Researcher: The target is a bacterial dinitrogenase iron-molybdenum cofactor biosynthesis domain-containing protein.

Target sequence: MKIAVPVKEKSLTSEVDDRFARAAFIAIYDIENETVEFLENEAIQAHGAGPKMVEALSKKGTNILIAKSVGQNAFTAINQTGIKVYLAKDGTAEENIKSVIEGTATELKEPRPSSH

Starting minibinder: NPNDENPTEEEALAAARRELSPEAYERARQDEEFQYELLFLGFQAIRAAGLSEEETQRRKRRARRIHRAVKRQFEREAQ

Predicted structure:
Amino acid sequence: MKIAVPVKEKSLTSEVDDRFARAAFIAIYDIENETVEFLENEAIQAHGAGPKMVEALSKKGTNILIAKSVGQNAFTAINQTGIKVYLAKDGTAEENIKSVIEGTATELKEPRPSSH
Amino acid sequence: NPNDENPTEEEALAAARRELSPEAYERARQDEEFQYELLFLGFQAIRAAGLSEEETQRRKRRARRIHRAVKRQFEREAQ
Repeated sequence: MKIAVPVKEKSLTSEVDDRFARAAFIAIYDIENETVEFLENEAIQAHGAGPKMVEALSKKGTNILIAKSVGQNAFTAINQTGIKVYLAKDGTAEENIKSVIEGTATELKEPRPSSH
Repeated sequence: NPNDENPTEEEALAAARRELSPEAYERARQDEEFQYELLFLGFQAIRAAGLSEEETQRRKRRARRIHRAVKRQFEREAQ
């Protein structure tokens, strides 16, 4: 089972990035192997970034995304791939991963734009 | 003990049944996320035990084998 988290730096101790589609890095944590892979977001452009990132996560075999916000287009793409979304809390990627695994995180069932 | 590190599938399933309450075993049967929660908690407990790196990795390999055996068994039962 693999959990994706947008991060500001290439580390599990990094703060979760507010932006899913425009985060510089996505951490993908493999629970079984205790390994992490970092995707670098090369498509920090305006259009189509969310759905393109969802496609990349799906190709990596991602099961869960932890995010503070997910735009409508990205959320539509997520539903089509079967990736579950959990609401990120302020803190590190590893703190958020732990909360999701231990069942204390809230599943996001609709888009959550980053506006105010 | 060499056999603790590399259990057969039958031995791994028996270990899971001894180590889990009936309620936890049934929940793991119905909920794949809970299977991974149990594995994650197992890794944390192994890390906290203050063991050598060799013994830590040995116990983690055993935990992974038990997890994989349980997951395969529950997938077979679901078909």

Modeller: All structures and binding outcomes here are computed, not measured.

Researcher: The first design changes the binder's tyrosine 36 to tryptophan and phenylalanine 43 to tyrosine, both in helix 3. Tyr36 touches target Met1 and Ile31 and hydrogen-bonds to Met1's backbone, while Phe43 lies against target Glu32 and Glu34.

Modeller: Predicted affinity falls sharply, and the binder has no reliable placement. Both side chains grow, so crowding is plausible, but neither can be singled out.

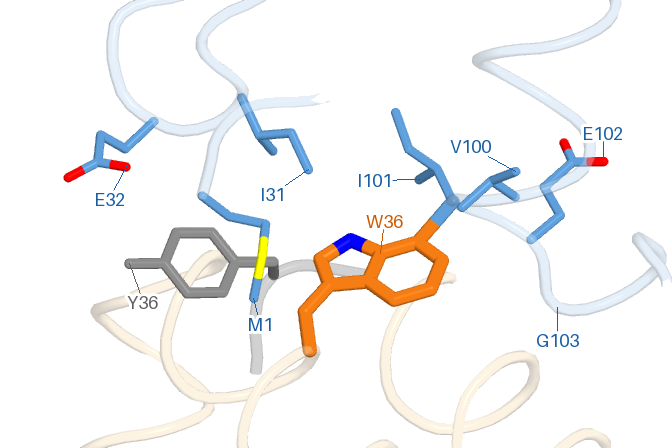
Tyrosine 36 to tryptophan near target Met1, Ile31 and Glu32, with the old side chain gray, the new one orange and target residues blue. These views use one predicted model apiece and draw its polar contacts as dashes; the text counts only contacts that most of the models share.

Researcher: What about glutamate 37 to arginine with arginine 64 to valine? Glu37 touches target Ile101 and Glu102. Arg64, in helix 4, hydrogen-bonds to target Glu32's backbone and forms a salt bridge with target Glu34.

Modeller: Predicted affinity is essentially unchanged, so the parent stays. Val64 only grazes target Glu32, but Arg37 gains a hydrogen bond to target Ile101's backbone, and Tyr36 gains one to target Glu32. Gains may offset losses.

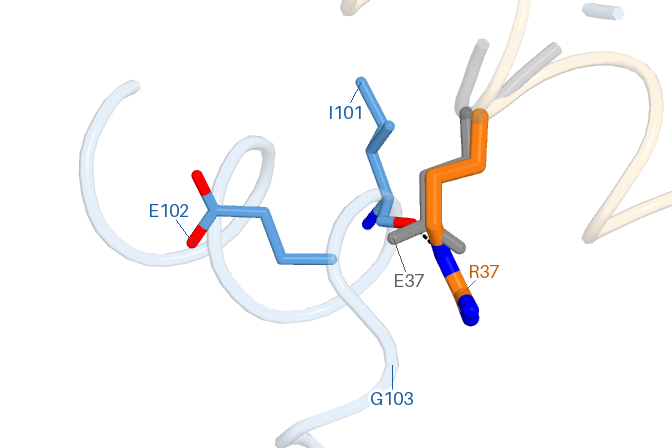
Glutamate 37 to arginine beside target Ile101 and Glu102.

Researcher: And at those same positions, glutamate 37 to valine with arginine 64 to aspartate?

Modeller: This is expected to be a much weaker binder, with no dependable binding arrangement. Aspartate would face the target's glutamates, suggesting repulsion, and valine is poorly suited to helices.

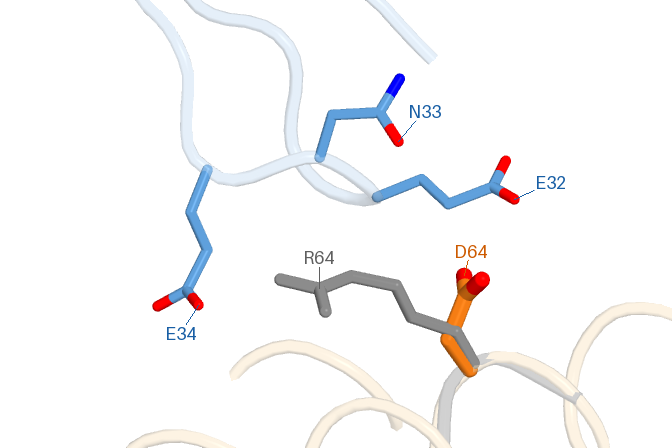
Arginine 64 to aspartate, overlaid on the parent's pose, near target Glu32 and Glu34.

Researcher: Next are glutamate 33 to leucine and glycine 42 to alanine, in helix 3. Glu33 touches target Met1, pairs with target Lys84 and hydrogen-bonds to target Tyr86. Gly42 has no consistent target contact.

Modeller: The design comes out ahead in the prediction and becomes the parent. Leu33 gives up the polar interactions but keeps Met1, whose greasy side chain probably suits it. Ala42 makes no lasting contact, though it may steady the helix. Either could account for the gain.

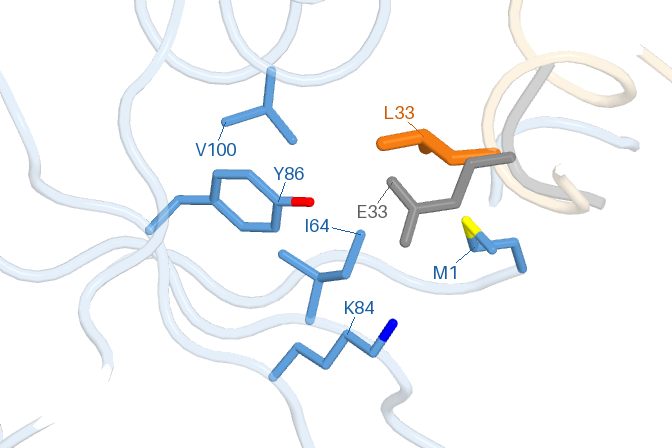
Glutamate 33 to leucine among target Met1, Ile64, Lys84 and Tyr86.

Researcher: Now take leucine 41 to tyrosine and arginine 64 to glutamate. Leu41 just brushes target Glu102, and Arg64 holds target Glu32 and Glu34.

Modeller: Predicted affinity falls a long way. Tyr41 hydrogen-bonds to Glu102, but Glu64 puts negative charge beside target Glu32, and Tyr36 loses its bond to target Met1. Repulsion probably outweighs the new bond.

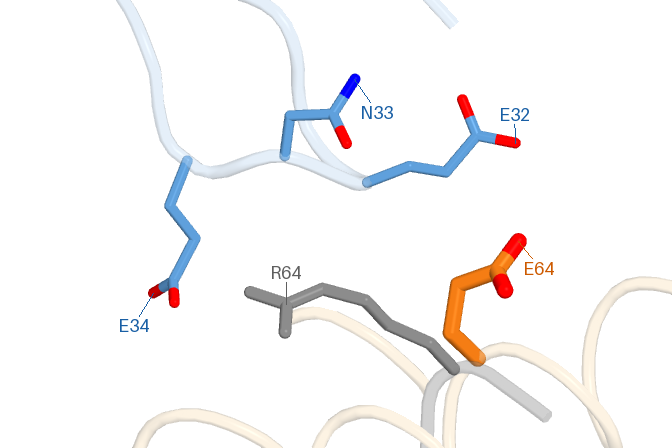
Arginine 64 to glutamate beside target Glu32 and Glu34.

Researcher: How about glutamate 37 to alanine and phenylalanine 40 to tyrosine? Both touch target Ile101; Glu37 also meets target Glu102, and Phe40 target Lys98.

Modeller: This is expected to be a stronger binder, and it becomes the parent. Both new residues rest on Ile101, and Leu33 now reaches target Ile64. Removing an acid beside Glu102 may help, as may a closer fit, but the mutations' shares are unknown.

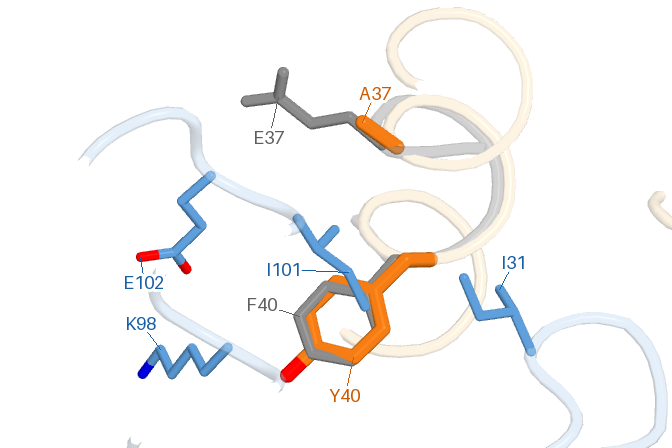
Phenylalanine 40 to tyrosine and glutamate 37 to alanine near target Lys98, Ile101 and Glu102.

Researcher: Then leucine 33 to phenylalanine with tyrosine 36 to phenylalanine? Leu33 touches target Met1 and Ile64, and Tyr36 target Met1 and Ile31.

Modeller: The prediction puts it behind the parent. Phe36 keeps those neighbors and Phe33 extends to target Val100 and Ile101, while Ala37 loses Ile101. The larger ring may shift the helix, though the contacts offer no clear explanation.

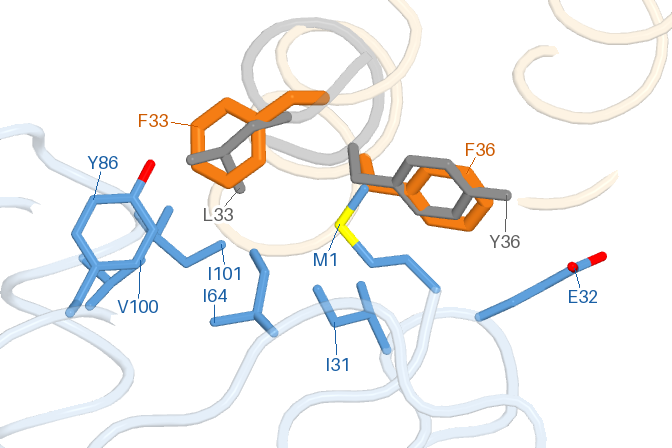
Leucine 33 and tyrosine 36, each changed to phenylalanine, around target Met1, Ile31, Ile64 and Ile101.

Researcher: Consider alanine 37 to tyrosine and histidine 67 to tyrosine. Ala37 sits against target Ile101, and His67, in helix 4, scarcely reaches target Glu32.

Modeller: It comes out far behind in the prediction. Tyr37 touches target Ile101 and Glu102, and Tyr67 meets target Glu32, but Leu33 loses target Ile64 and the binder's own Glu32 loses target Met1. Rigid rings may pry the surfaces apart where the flexible Arg37 did not.

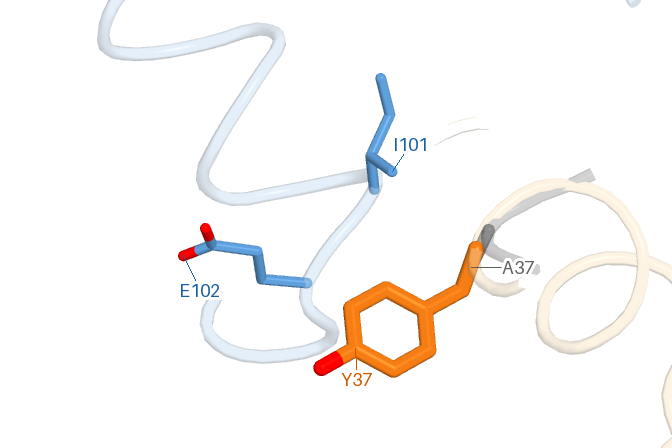
Alanine 37 to tyrosine beside target Ile101 and Glu102.

Researcher: What of lysine 60 to proline with arginine 64 to glutamine? Both old residues form salt bridges from helix 4 to target Glu34.

Modeller: Predicted affinity falls steeply, and the binder's position becomes uncertain. Neither replacement is positive, and proline probably disrupts the helix too.

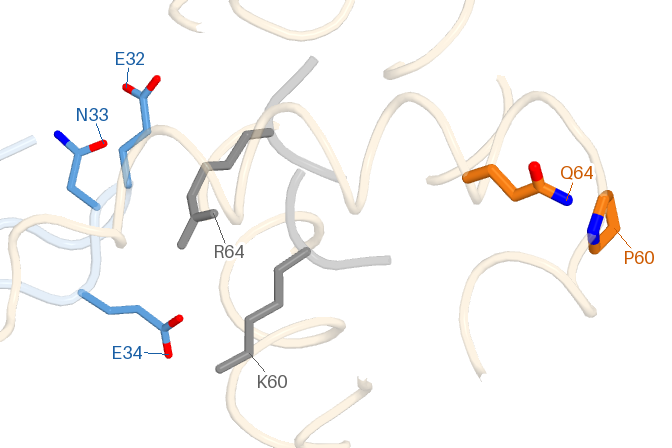
Arginine 64 to glutamine and lysine 60 to proline, overlaid on the parent's pose, near target Glu32 and Glu34.

Researcher: Suppose we change tyrosine 40 to glutamate and arginine 64 to valine, replacing a contact with target Ile101 and the bonds to target Glu32 and Glu34.

Modeller: A weaker binder is expected. Val64 touches target Glu32 without bonding, and Glu40 lies near the like-charged target Glu34. Val64 was tolerated alongside Arg37, which casts suspicion on Glu40, although that design had a different parent.

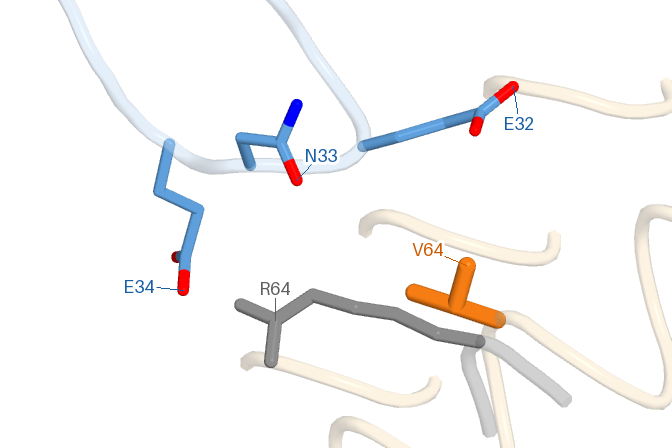
Arginine 64 to valine near target Glu32 and Glu34.

Researcher: And arginine 64 to tyrosine with arginine 68 to valine? Both arginines touch target Glu32, with Arg68 forming a salt bridge to it and Arg64 to target Glu34.

Modeller: Here predicted affinity falls. Tyr64 still leans on target Glu32, but Val68 has no lasting contact. Losing positive charge opposite this acidic patch is the likely cost.

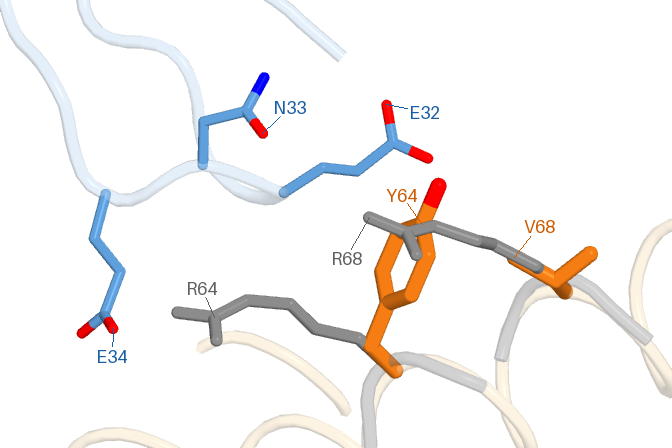
Arginine 64 to tyrosine and arginine 68 to valine near target Glu32 and Glu34.

Researcher: Back in helix 3, there is alanine 37 to serine with leucine 39 to proline. Ala37 contacts target Ile101, and Leu39 target Glu32.

Modeller: That design comes out behind in the prediction. Ser37 hardly meets Ile101, and Pro39 loses steady contact with the target. Proline may distort this central helix, and polar serine is probably a poorer partner for isoleucine.

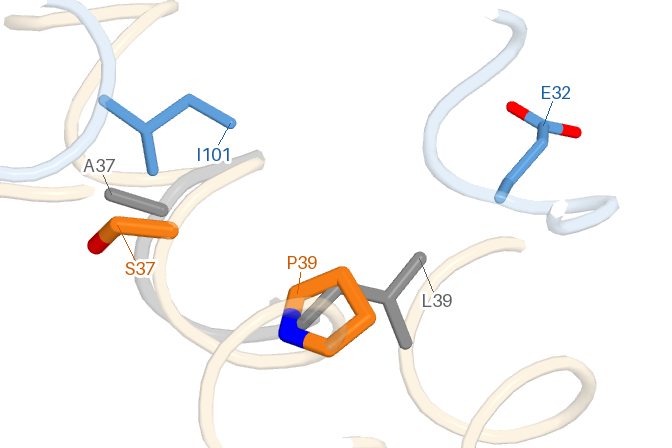
Alanine 37 to serine and leucine 39 to proline near target Ile101 and Glu32.

Researcher: How does tyrosine 40 to leucine fare with arginine 64 to glutamate? Tyr40 covers target Ile101, while Arg64 bonds to target Glu32 and Glu34.

Modeller: It is expected to be a far weaker binder, and no trustworthy pose emerges. Every design with an acid at binder position 64 does very poorly, consistent with repulsion, so this says little about Leu40.

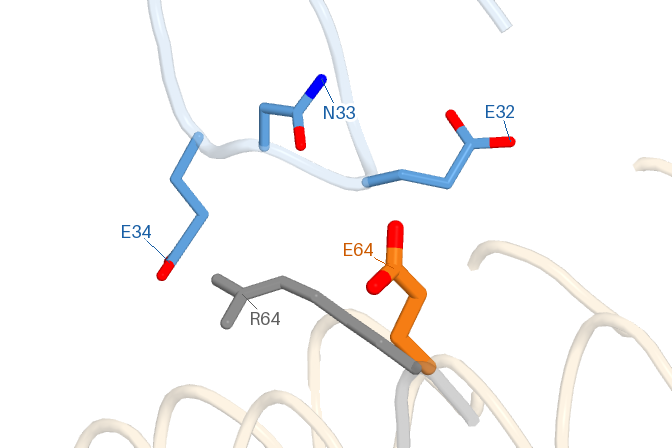
Arginine 64 to glutamate near target Glu32, Asn33 and Glu34.

Researcher: What about leucine 33 to isoleucine and tyrosine 40 to phenylalanine? Leu33 meets target Met1 and Ile64, and Tyr40 target Ile101.

Modeller: Predicted affinity falls, though those contacts survive and Ile33 adds target Tyr86. The contacts don't explain it. Isoleucine's lower helix preference or the missing tyrosine hydroxyl could matter.

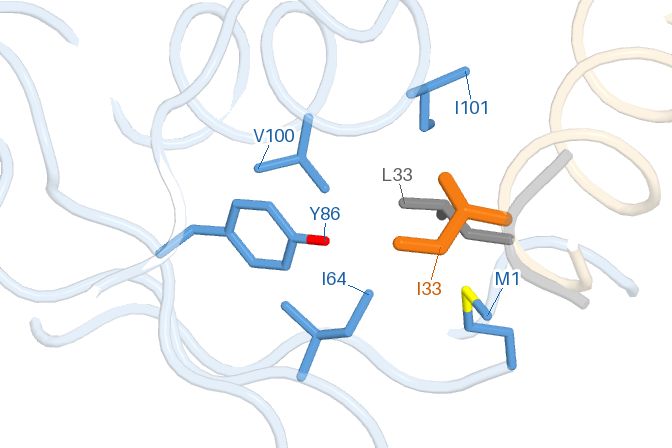
Leucine 33 to isoleucine among target Met1, Ile64 and Tyr86.

Researcher: Take leucine 39 to methionine and arginine 68 to isoleucine. Both old residues touch target Glu32, Arg68 through a salt bridge.

Modeller: The prediction leaves it far behind. Met39 keeps that contact and adds target Ile31, but Ile68 only skims target Glu32. The lost salt bridge may contribute, though that doesn't explain why the drop exceeds the Val68 design's.

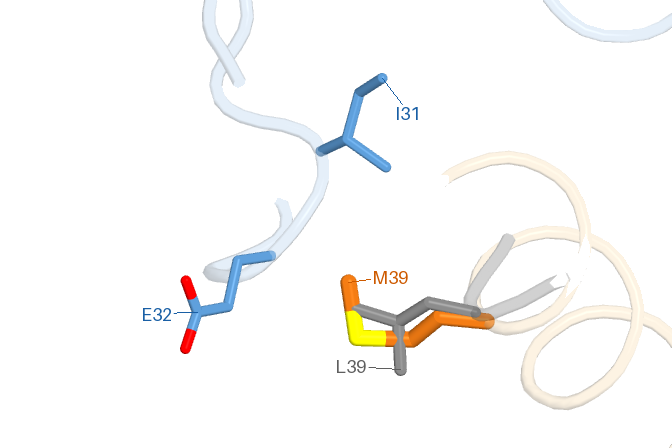
Leucine 39 to methionine beside target Ile31 and Glu32.

Researcher: And tyrosine 36 to valine with lysine 60 to arginine? Tyr36 lies against target Met1 and Ile31, and Lys60 pairs with target Glu34.

Modeller: This is expected to be a weaker binder. Val36 keeps its neighbors and Arg60 keeps the salt bridge, but Phe43 and Arg68 let go of target Glu32, which His67 now hydrogen-bonds. The smaller valine may let the interface shift.

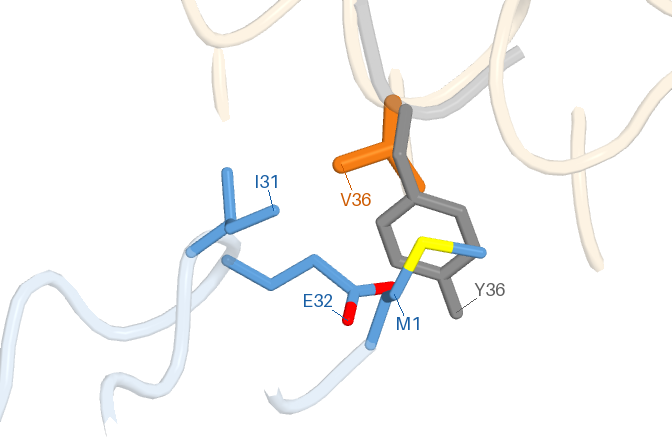
Tyrosine 36 to valine near target Met1, Ile31 and Glu32.

Researcher: Which design is best overall?

Modeller: The one carrying glutamate 33 to leucine, glutamate 37 to alanine, phenylalanine 40 to tyrosine and glycine 42 to alanine. It comes out far ahead of the start in the prediction, with a confidently modelled interface.

Final sequence: NPNDENPTEEEALAAARRELSPEAYERARQDELFQYALLYLAFQAIRAAGLSEEETQRRKRRARRIHRAVKRQFEREAQ

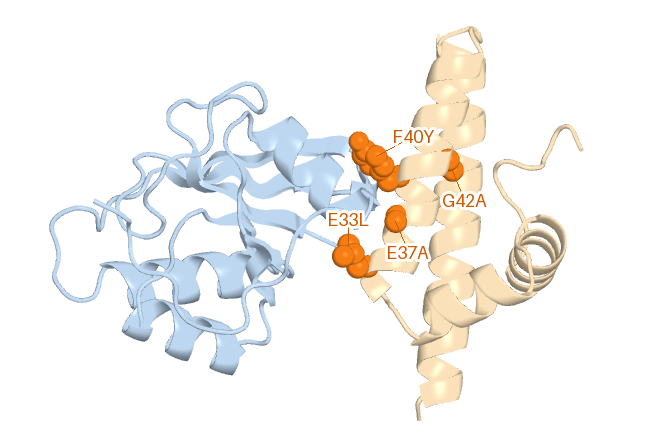
The final complex, with the target pale blue, the binder pale orange and the mutated side chains as orange spheres.

Researcher: So what does this target want from a binder?

Modeller: The predictions favor nonpolar contact from helix 3: Leu33 against target Met1 and Ile64, Tyr36 against target Met1 and Ile31, and a small Ala37 with an aromatic Tyr40 against target Ile101. Ala42 may support that helix.

For the target's acidic Glu32 and Glu34, they favor packing from Leu39 and Phe43, with positive charge from Arg47, Lys60, Arg64 and Arg68. Arg64 can be spared in some contexts.

They disfavor acids facing that patch, especially at binder position 64, along with prolines in the interface helices and extra rings added simply for more contact. Because every mutation came with a partner, these preferences remain inferences.